# Fitting a nanobody to the protease Prp

A glutamate sits among greasy side chains on a helical face of Prp, the ribosomal processing cysteine protease of Bacillota. The nanobody studied here lays its CDR3 loop over that glutamate and hydrogen-bonds to it through the backbone. All structures and binding effects below are computed predictions, and none comes from an experiment.

Target sequence: MITITIYKTKEQINGFIVEGHSGYAEEGSDIVCASVSILSYTALNAMNLVAGVSPEFISYEVDEETGFMNMRTLKVNDKTDVIYRNFMVGIELLLEDYSDYITLKFEEV

Starting nanobody: QLQLVESGGGLVQAGGSMRLSCAASRNIKYMIVGWHRQAPGKQRELVAKIYLEDIDYADSVKGRFTISRDNTKNTVYLQMNSLKVEDTAVYYCAAALEYTGKTYWGQGTQVTVSS

Predicted complex (target, then binder):
Amino acid sequence: MITITIYKTKEQINGFIVEGHSGYAEEGSDIVCASVSILSYTALNAMNLVAGVSPEFISYEVDEETGFMNMRTLKVNDKTDVIYRNFMVGIELLLEDYSDYITLKFEEV
Amino acid sequence: QLQLVESGGGLVQAGGSMRLSCAASRNIKYMIVGWHRQAPGKQRELVAKIYLEDIDYADSVKGRFTISRDNTKNTVYLQMNSLKVEDTAVYYCAAALEYTGKTYWGQGTQVTVSS
Repeated sequence: MITITIYKTKEQINGFIVEGHSGYAEEGSDIVCASVSILSYTALNAMNLVAGVSPEFISYEVDEETGFMNMRTLKVNDKTDVIYRNFMVGIELLLEDYSDYITLKFEEV
Repeated sequence: QLQLVESGGGLVQAGGSMRLSCAASRNIKYMIVGWHRQAPGKQRELVAKIYLEDIDYADSVKGRFTISRDNTKNTVYLQMNSLKVEDTAVYYCAAALEYTGKTYWGQGTQVTVSS
């Protein structure tokens, strides 16, 4: 089970944690883990490369062996919101077919 | 696929109370969950919805109906008090994804309010 925790204020997402194993297939063949991984790394990299957020305002911790990522955008704006909303569309698409392997949570900060 | 199963409907006298339940086959905490109803010859209408901490009611039921949920049981409730004949309808549980808009529906449960 992959657990994805979304951190948000009343109106804007400012971070997420991805943790755990999907249990869908063995490492190297797990399309659920791979799909969540590419969505999460794309969101992390897009904060600087696409939204132009300075690295000092992007806090993250990654463990590639366990598939763990904890990231925060310390300054949010319309561009970061688009990136997070796109991430959420991707996760919801996965949930339509792989909901036995992914749990989604929300935390207000 | 997410499955939603309503229960608790039936016949009740005007002025009475009834509680509907909707059991979900998996966690729905992240979804917009709620109740809709369809009276004979009318379009389906929203009755109540809950999303995270936000709750909305149709004007026609405010003060009489209460939506709640128990996330440990993946269950949504509709407490209906001071029932009127015009509340007679098939009541449907619904759960929707916020960002894609995909919506899942139950099969419905009949509520009949007699005078």

Numbering runs sequentially along each chain and follows no antibody scheme. The glutamate is target Glu92, held by binder residues 98 to 100. The binder's CDR1 lies against target Leu95, Ser99 and Leu104, and its CDR2 meets target Phe106. Each candidate is made by editing the best nanobody so far, called the template, and is compared with it.

## CDR3 and the helical face

The first candidate is Leu97Asn/Lys102Arg. In the template, binder Leu97 rests against target Glu92 and Glu96, while binder Lys102 forms a salt bridge with Glu96. The pair is computed to be strongly unfavorable, and no reliable pose emerges. Arginine keeps the positive charge, so the lost leucine is the likelier cause, although neither edit is tested alone.

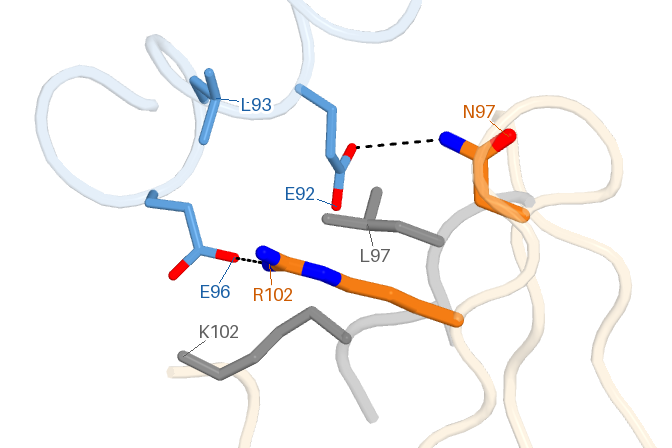
Leu97Asn/Lys102Arg near target Glu92, Leu93 and Glu96, with old side chains gray, new ones orange and target residues blue. Only one of the repeated predictions is pictured each time, with dashes for its possible hydrogen bonds; the text counts only contacts that most of the models share.

Asn27Phe/Leu97Asn combines the same leucine replacement with an edit in CDR1, where Asn27 has no lasting target contact. The modelled interface deteriorates sharply, leaving the nanobody's position uncertain. The shared edit suggests that a small, polar asparagine cannot replace leucine's packing against the two glutamates.

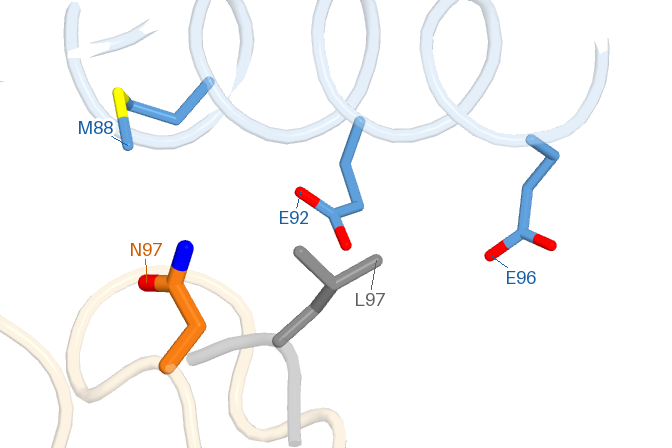
The Leu97Asn edit beside target Met88, Glu92 and Glu96.

Next comes Tyr99Arg/Thr100Arg. Binder Tyr99 lies across target Arg85, Met88, Val89 and Glu92, and binder Thr100 touches Val89 and Leu93 while hydrogen-bonding to Glu92. This candidate is computed to be highly unfavorable and has no dependable pose. Despite the nearby glutamates, two long, charged side chains probably suit this largely nonpolar patch poorly.

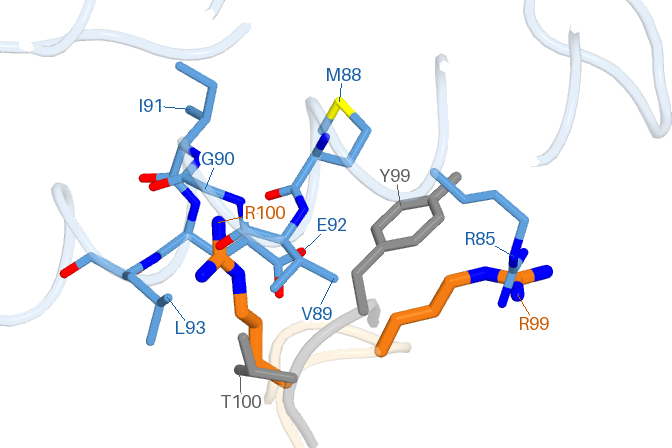
Tyr99Arg/Thr100Arg laid onto the template's pose, with target residues including Arg85, Met88, Val89 and Glu92.

Leu97Asn/Thr100Asp replaces both the leucine beside target Glu96 and the threonine that bonds to target Glu92. Again the modelled interface deteriorates severely, with no trustworthy placement. Aspartate may repel Glu92, but the accompanying Leu97Asn prevents a separate verdict on it.

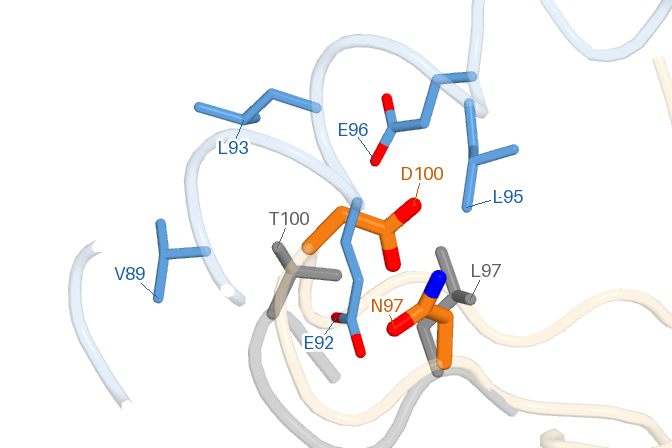
Leu97Asn/Thr100Asp laid onto the template's pose, near target Val89, Glu92, Leu93 and Glu96.

Glu98Tyr alters a binder residue whose only contact is a backbone hydrogen bond to target Glu92. This single edit is computed to be very unfavorable, and the complex cannot be placed with confidence. The contacts do not explain why, since tyrosine offers the same backbone. Perhaps the side chain influences the loop's shape.

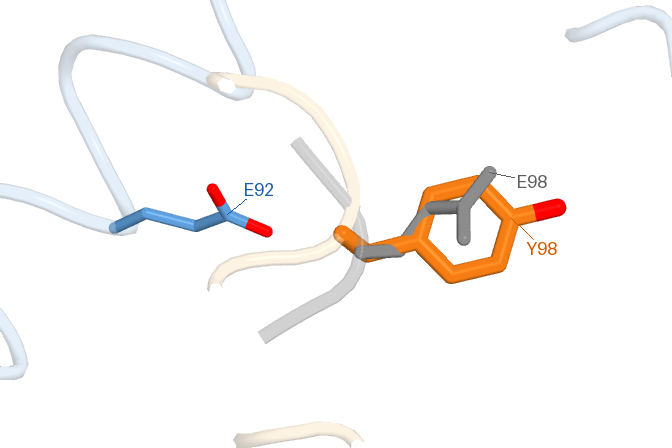
Glu98Tyr beside target Glu92.

## The target's strands and the neighboring helix

Asn27Asp puts a negative charge at the CDR1 position that has no steady partner. The modelled interface improves, and this candidate becomes the template. Asp27 only grazes target Thr103, but binder Glu98 gains a salt bridge with target Lys8. The benefit may therefore be indirect, arising from how the loops settle.

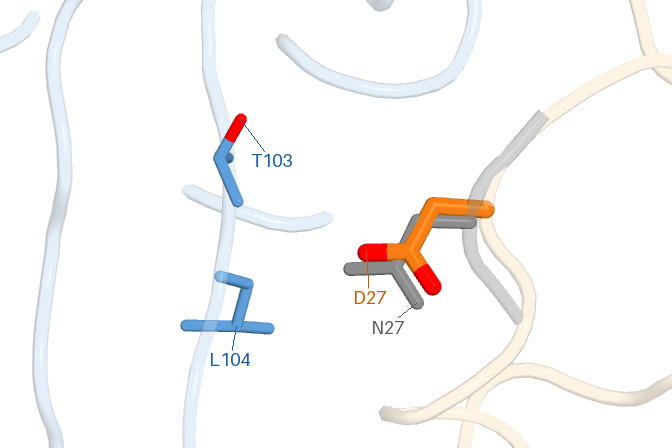
Asn27Asp near target Thr103 and Leu104.

In Tyr30Glu/Tyr51Trp, the first tyrosine covers target Leu95, Leu104 and Phe106, whereas the second just brushes Lys8 and Phe106. The combination is computed to be unfavorable. Trp51 presses against Phe106, but Glu30 makes only glancing contacts, and the binder loses both the Glu98 salt bridge and a hydrogen bond from Thr100 to target Glu92. Placing a charge beside hydrophobic residues plausibly costs more than the tryptophan returns.

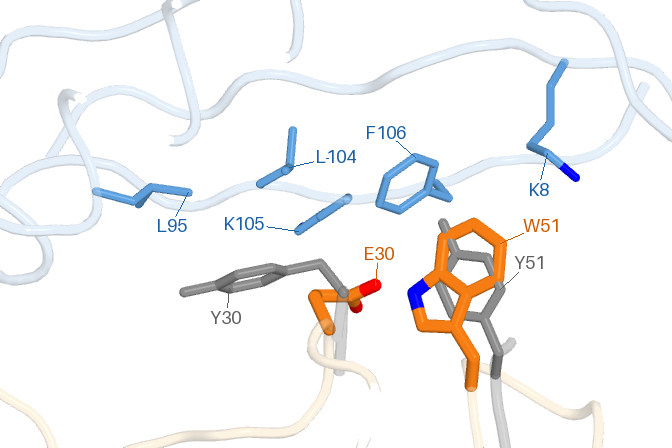
Tyr30Glu/Tyr51Trp with target Lys8, Leu95, Leu104 and Phe106.

Glu98His/Lys102Val removes two binder charges, the glutamate paired with target Lys8 and the lysine that now scarcely reaches target Glu96. Here the modelled interface deteriorates. His98 keeps the backbone bond to target Glu92 and Val102 leans on Glu96, but the salt bridge and a Thr100 hydrogen bond disappear. Those polar losses may outweigh the added packing.

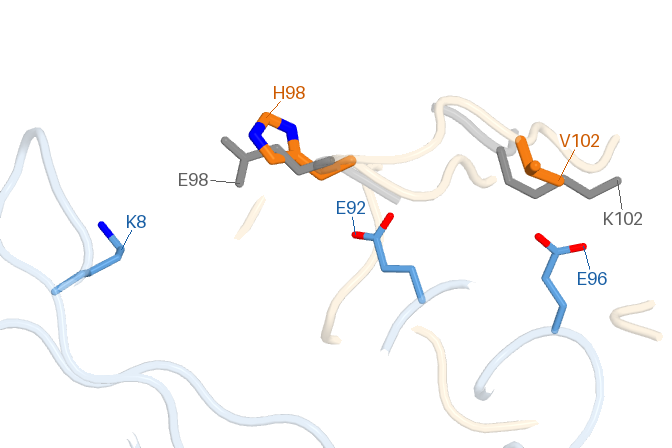
Glu98His/Lys102Val with target Lys8, Glu92 and Glu96.

Tyr99Trp enlarges the binder ring seated among target Arg85, Met88, Val89 and Glu92. The edit is computed to be strongly unfavorable and yields no convincing pose. Taken with the earlier arginine candidate, this suggests a site fitted to tyrosine's size and shape, where being aromatic is not enough.

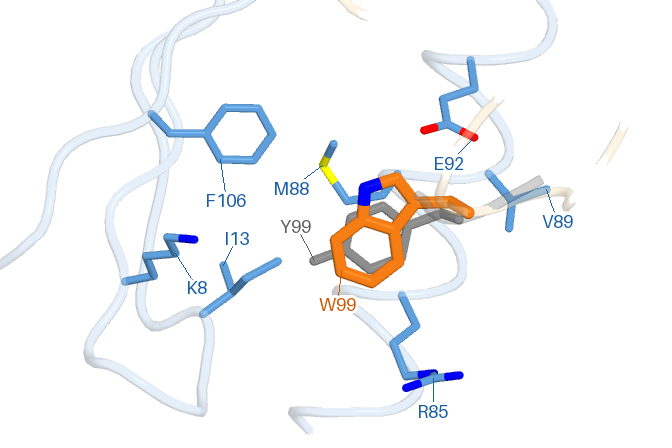
Tyr99Trp amid target Ile13, Arg85, Met88, Val89 and Glu92.

Tyr51Leu/Leu52Ile edits CDR2, where Tyr51 skims target Lys8 and Phe106 and Leu52 sits against Phe106. With this pair, the modelled interface deteriorates. Leu51 has no stable contact, while Ile52 still meets Phe106. Either the missing ring or isoleucine's branching near the backbone could be responsible.

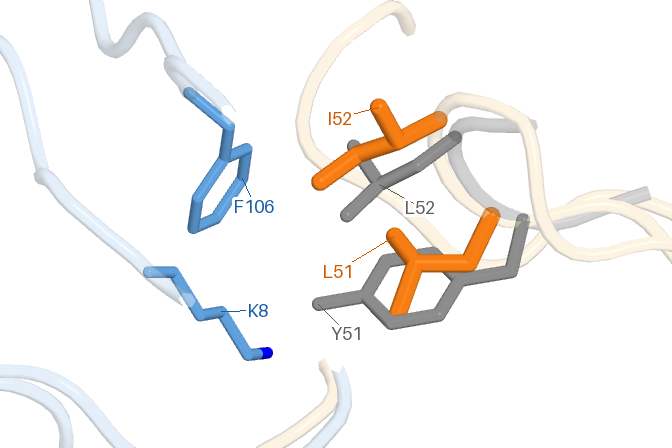
Tyr51Leu/Leu52Ile near target Lys8 and Phe106.

Leu52Tyr/Leu97Trp exchanges two binder leucines for rings, one on target Phe106 and the other on target Glu92. The pair is computed to be favorable, and both edits pass into the template. Tyr52 retains the Phe106 contact and hydrogen-bonds to the backbone of target Leu104. Trp97 spreads over target Glu92, Leu95 and Glu96, forming a hydrogen bond with the last.

Elsewhere, binder Arg26 bonds to the Glu96 backbone and binder Tyr30 reaches target Thr103. Broader coverage seems to compensate for losing the Glu98 salt bridge and a Thr100 hydrogen bond, though the credit cannot be divided between the edits.

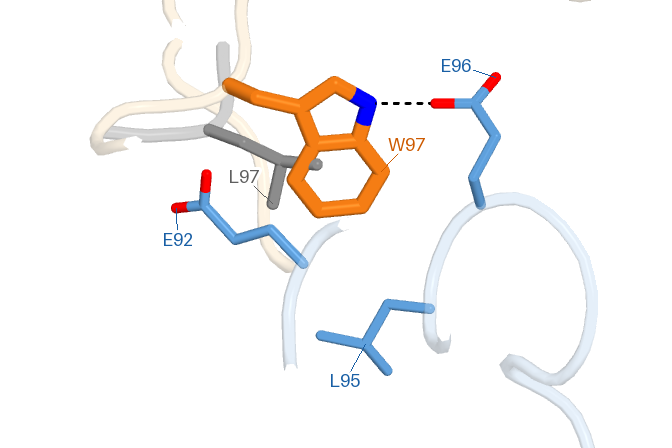
The Leu97Trp edit with target Glu92, Leu95 and Glu96.

## Around target Leu95, Leu104 and Phe106

Tyr30Asp/Glu98Lys changes charge in two loops. Binder Tyr30 now contacts target Leu95, Thr103 and Leu104 and bonds to the Ile102 backbone, while binder Glu98 holds target Glu92 through its own backbone. The modelled interface deteriorates greatly, and no pose is reliable. Aspartate beside the leucines and lysine near target Lys8 are both plausible liabilities.

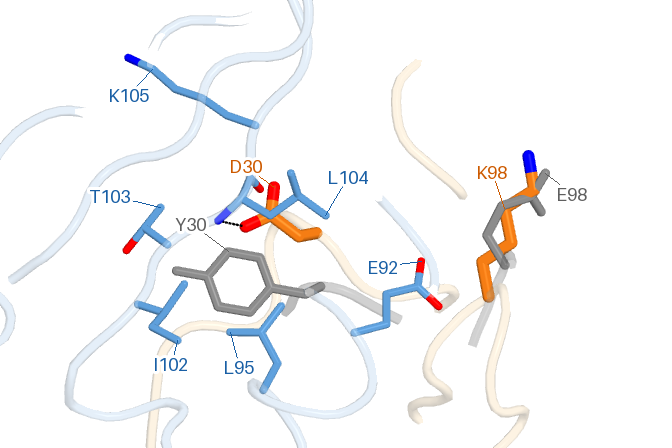
Tyr30Asp/Glu98Lys with target Glu92, Leu95, Ile102 and Leu104.

Tyr52Asn removes the binder ring that lies on target Phe106 and bonds to the Leu104 backbone. It is computed to be highly unfavorable. Asn52 finds no lasting partner, and binder Trp97 stops packing against target Glu96. A short polar side chain apparently cannot cover this hydrophobic part of the strand.

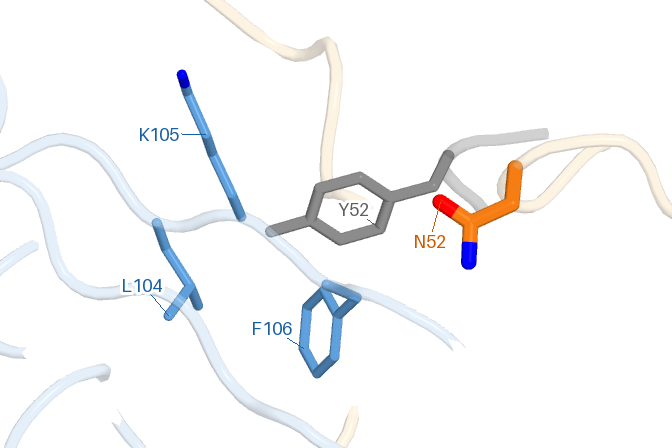
Tyr52Asn beside target Leu104, Lys105 and Phe106.

Tyr30Asp now appears alone, replacing the ring over target Leu95, Thr103 and Leu104. The modelled interface deteriorates steeply. Asp30 still touches Leu95, but binder Tyr52 loses its hydrogen bond and binder Trp97 its packing on target Glu96. As with glutamate here, the likely problem is a carboxylate giving up water beside nonpolar groups.

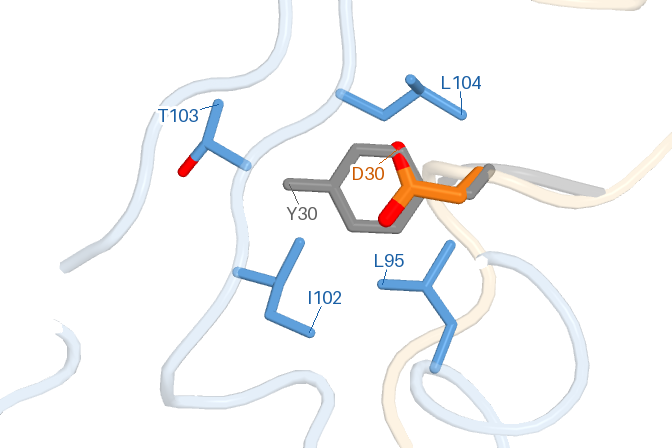
Tyr30Asp near target Leu95, Ile102, Thr103 and Leu104.

Trp97Phe shrinks the binder ring that spans target Glu92, Leu95 and Glu96 and donates a hydrogen bond to Glu96. The edit is computed to be roughly neutral, so the template keeps tryptophan. Phe97 covers the same residues. Hydrogen bonds to Glu96 from binder positions 97 and 104 vanish, while binder Lys102 regains its salt bridge and Tyr30 and Tyr52 add packing. Ring coverage may thus matter more than any one bond.

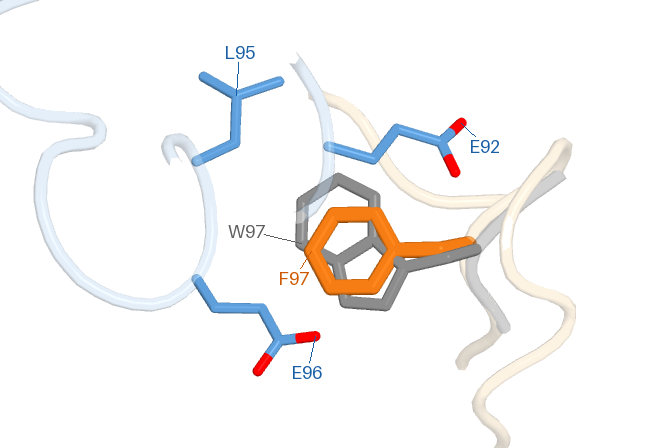
Trp97Phe with target Glu92, Leu95 and Glu96.

Tyr52Thr puts a small, branched residue in place of the ring contacting target Leu104 and Phe106. This candidate is computed to be unfavorable. Thr52 hardly reaches Phe106, and the bond to the Leu104 backbone is gone. Threonine has a hydroxyl too, but presumably lacks the length and surface needed here.

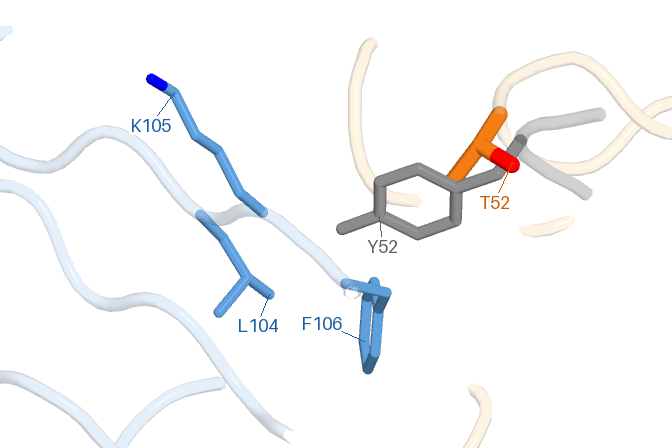
Tyr52Thr beside target Leu104, Lys105 and Phe106.

Tyr30Ser/Tyr52Phe removes the ring over target Leu95, Thr103 and Leu104, along with its bond to Ile102, and strips the hydroxyl from the ring on target Phe106. The modelled interface improves, and both edits are carried forward. Phe52 nestles against Leu104 and Phe106 without a hydrogen bond, Ser30 lightly touches the two leucines, and binder Trp97 loses its packing on target Glu96. A small, neutral residue at 30 may let the phenylalanine seat better, but neither edit is isolated.

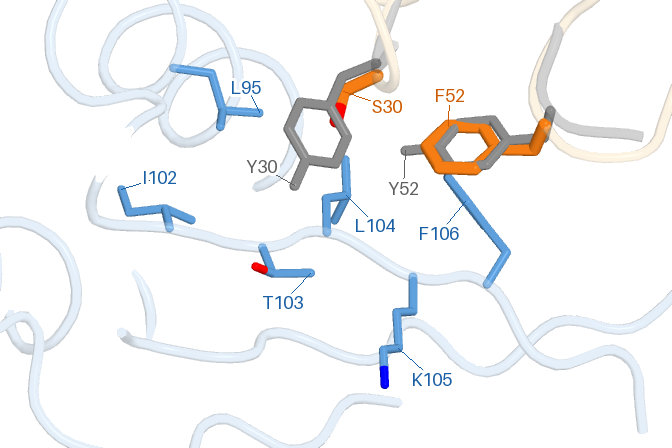
Tyr30Ser/Tyr52Phe with target Leu95, Ile102, Leu104 and Phe106.

## The whole interface

The best design carries Asn27Asp/Tyr30Ser/Leu52Phe/Leu97Trp. It is computed to be far more favorable than the start, and its interface is predicted with confidence.

Final nanobody: QLQLVESGGGLVQAGGSMRLSCAASRDIKSMIVGWHRQAPGKQRELVAKIYFEDIDYADSVKGRFTISRDNTKNTVYLQMNSLKVEDTAVYYCAAAWEYTGKTYWGQGTQVTVSS

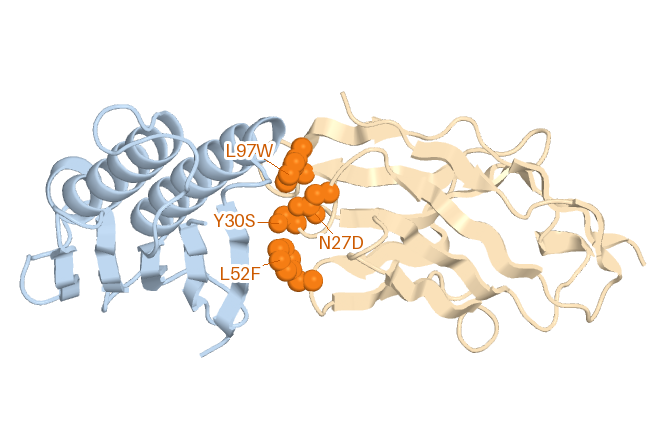
The final complex, with the target pale blue, the binder pale orange and side chains that differ from the start as orange spheres.

On the helical face, the predictions favor a CDR3 whose backbone at 98 to 100 holds target Glu92. They favor keeping Glu98, with Tyr99 over target Met88 and Val89 and Thr100 against Val89 and Leu93. Binder position 97 suits a broad ring, either tryptophan or phenylalanine, reaching target Leu95. Binder Arg26 and Tyr104 supply polar contacts to target Glu96, although neither is varied.

Along the strand, the predictions favor an aromatic residue at binder position 52 against target Leu104 and Phe106, best as phenylalanine paired with serine at 30, and an aspartate at the peripheral position 27. They disfavor acids at 30, small polar residues at 52, tyrosine at 98 and tryptophan at 99, as well as every tested combination with asparagine at 97 or a charge at 100.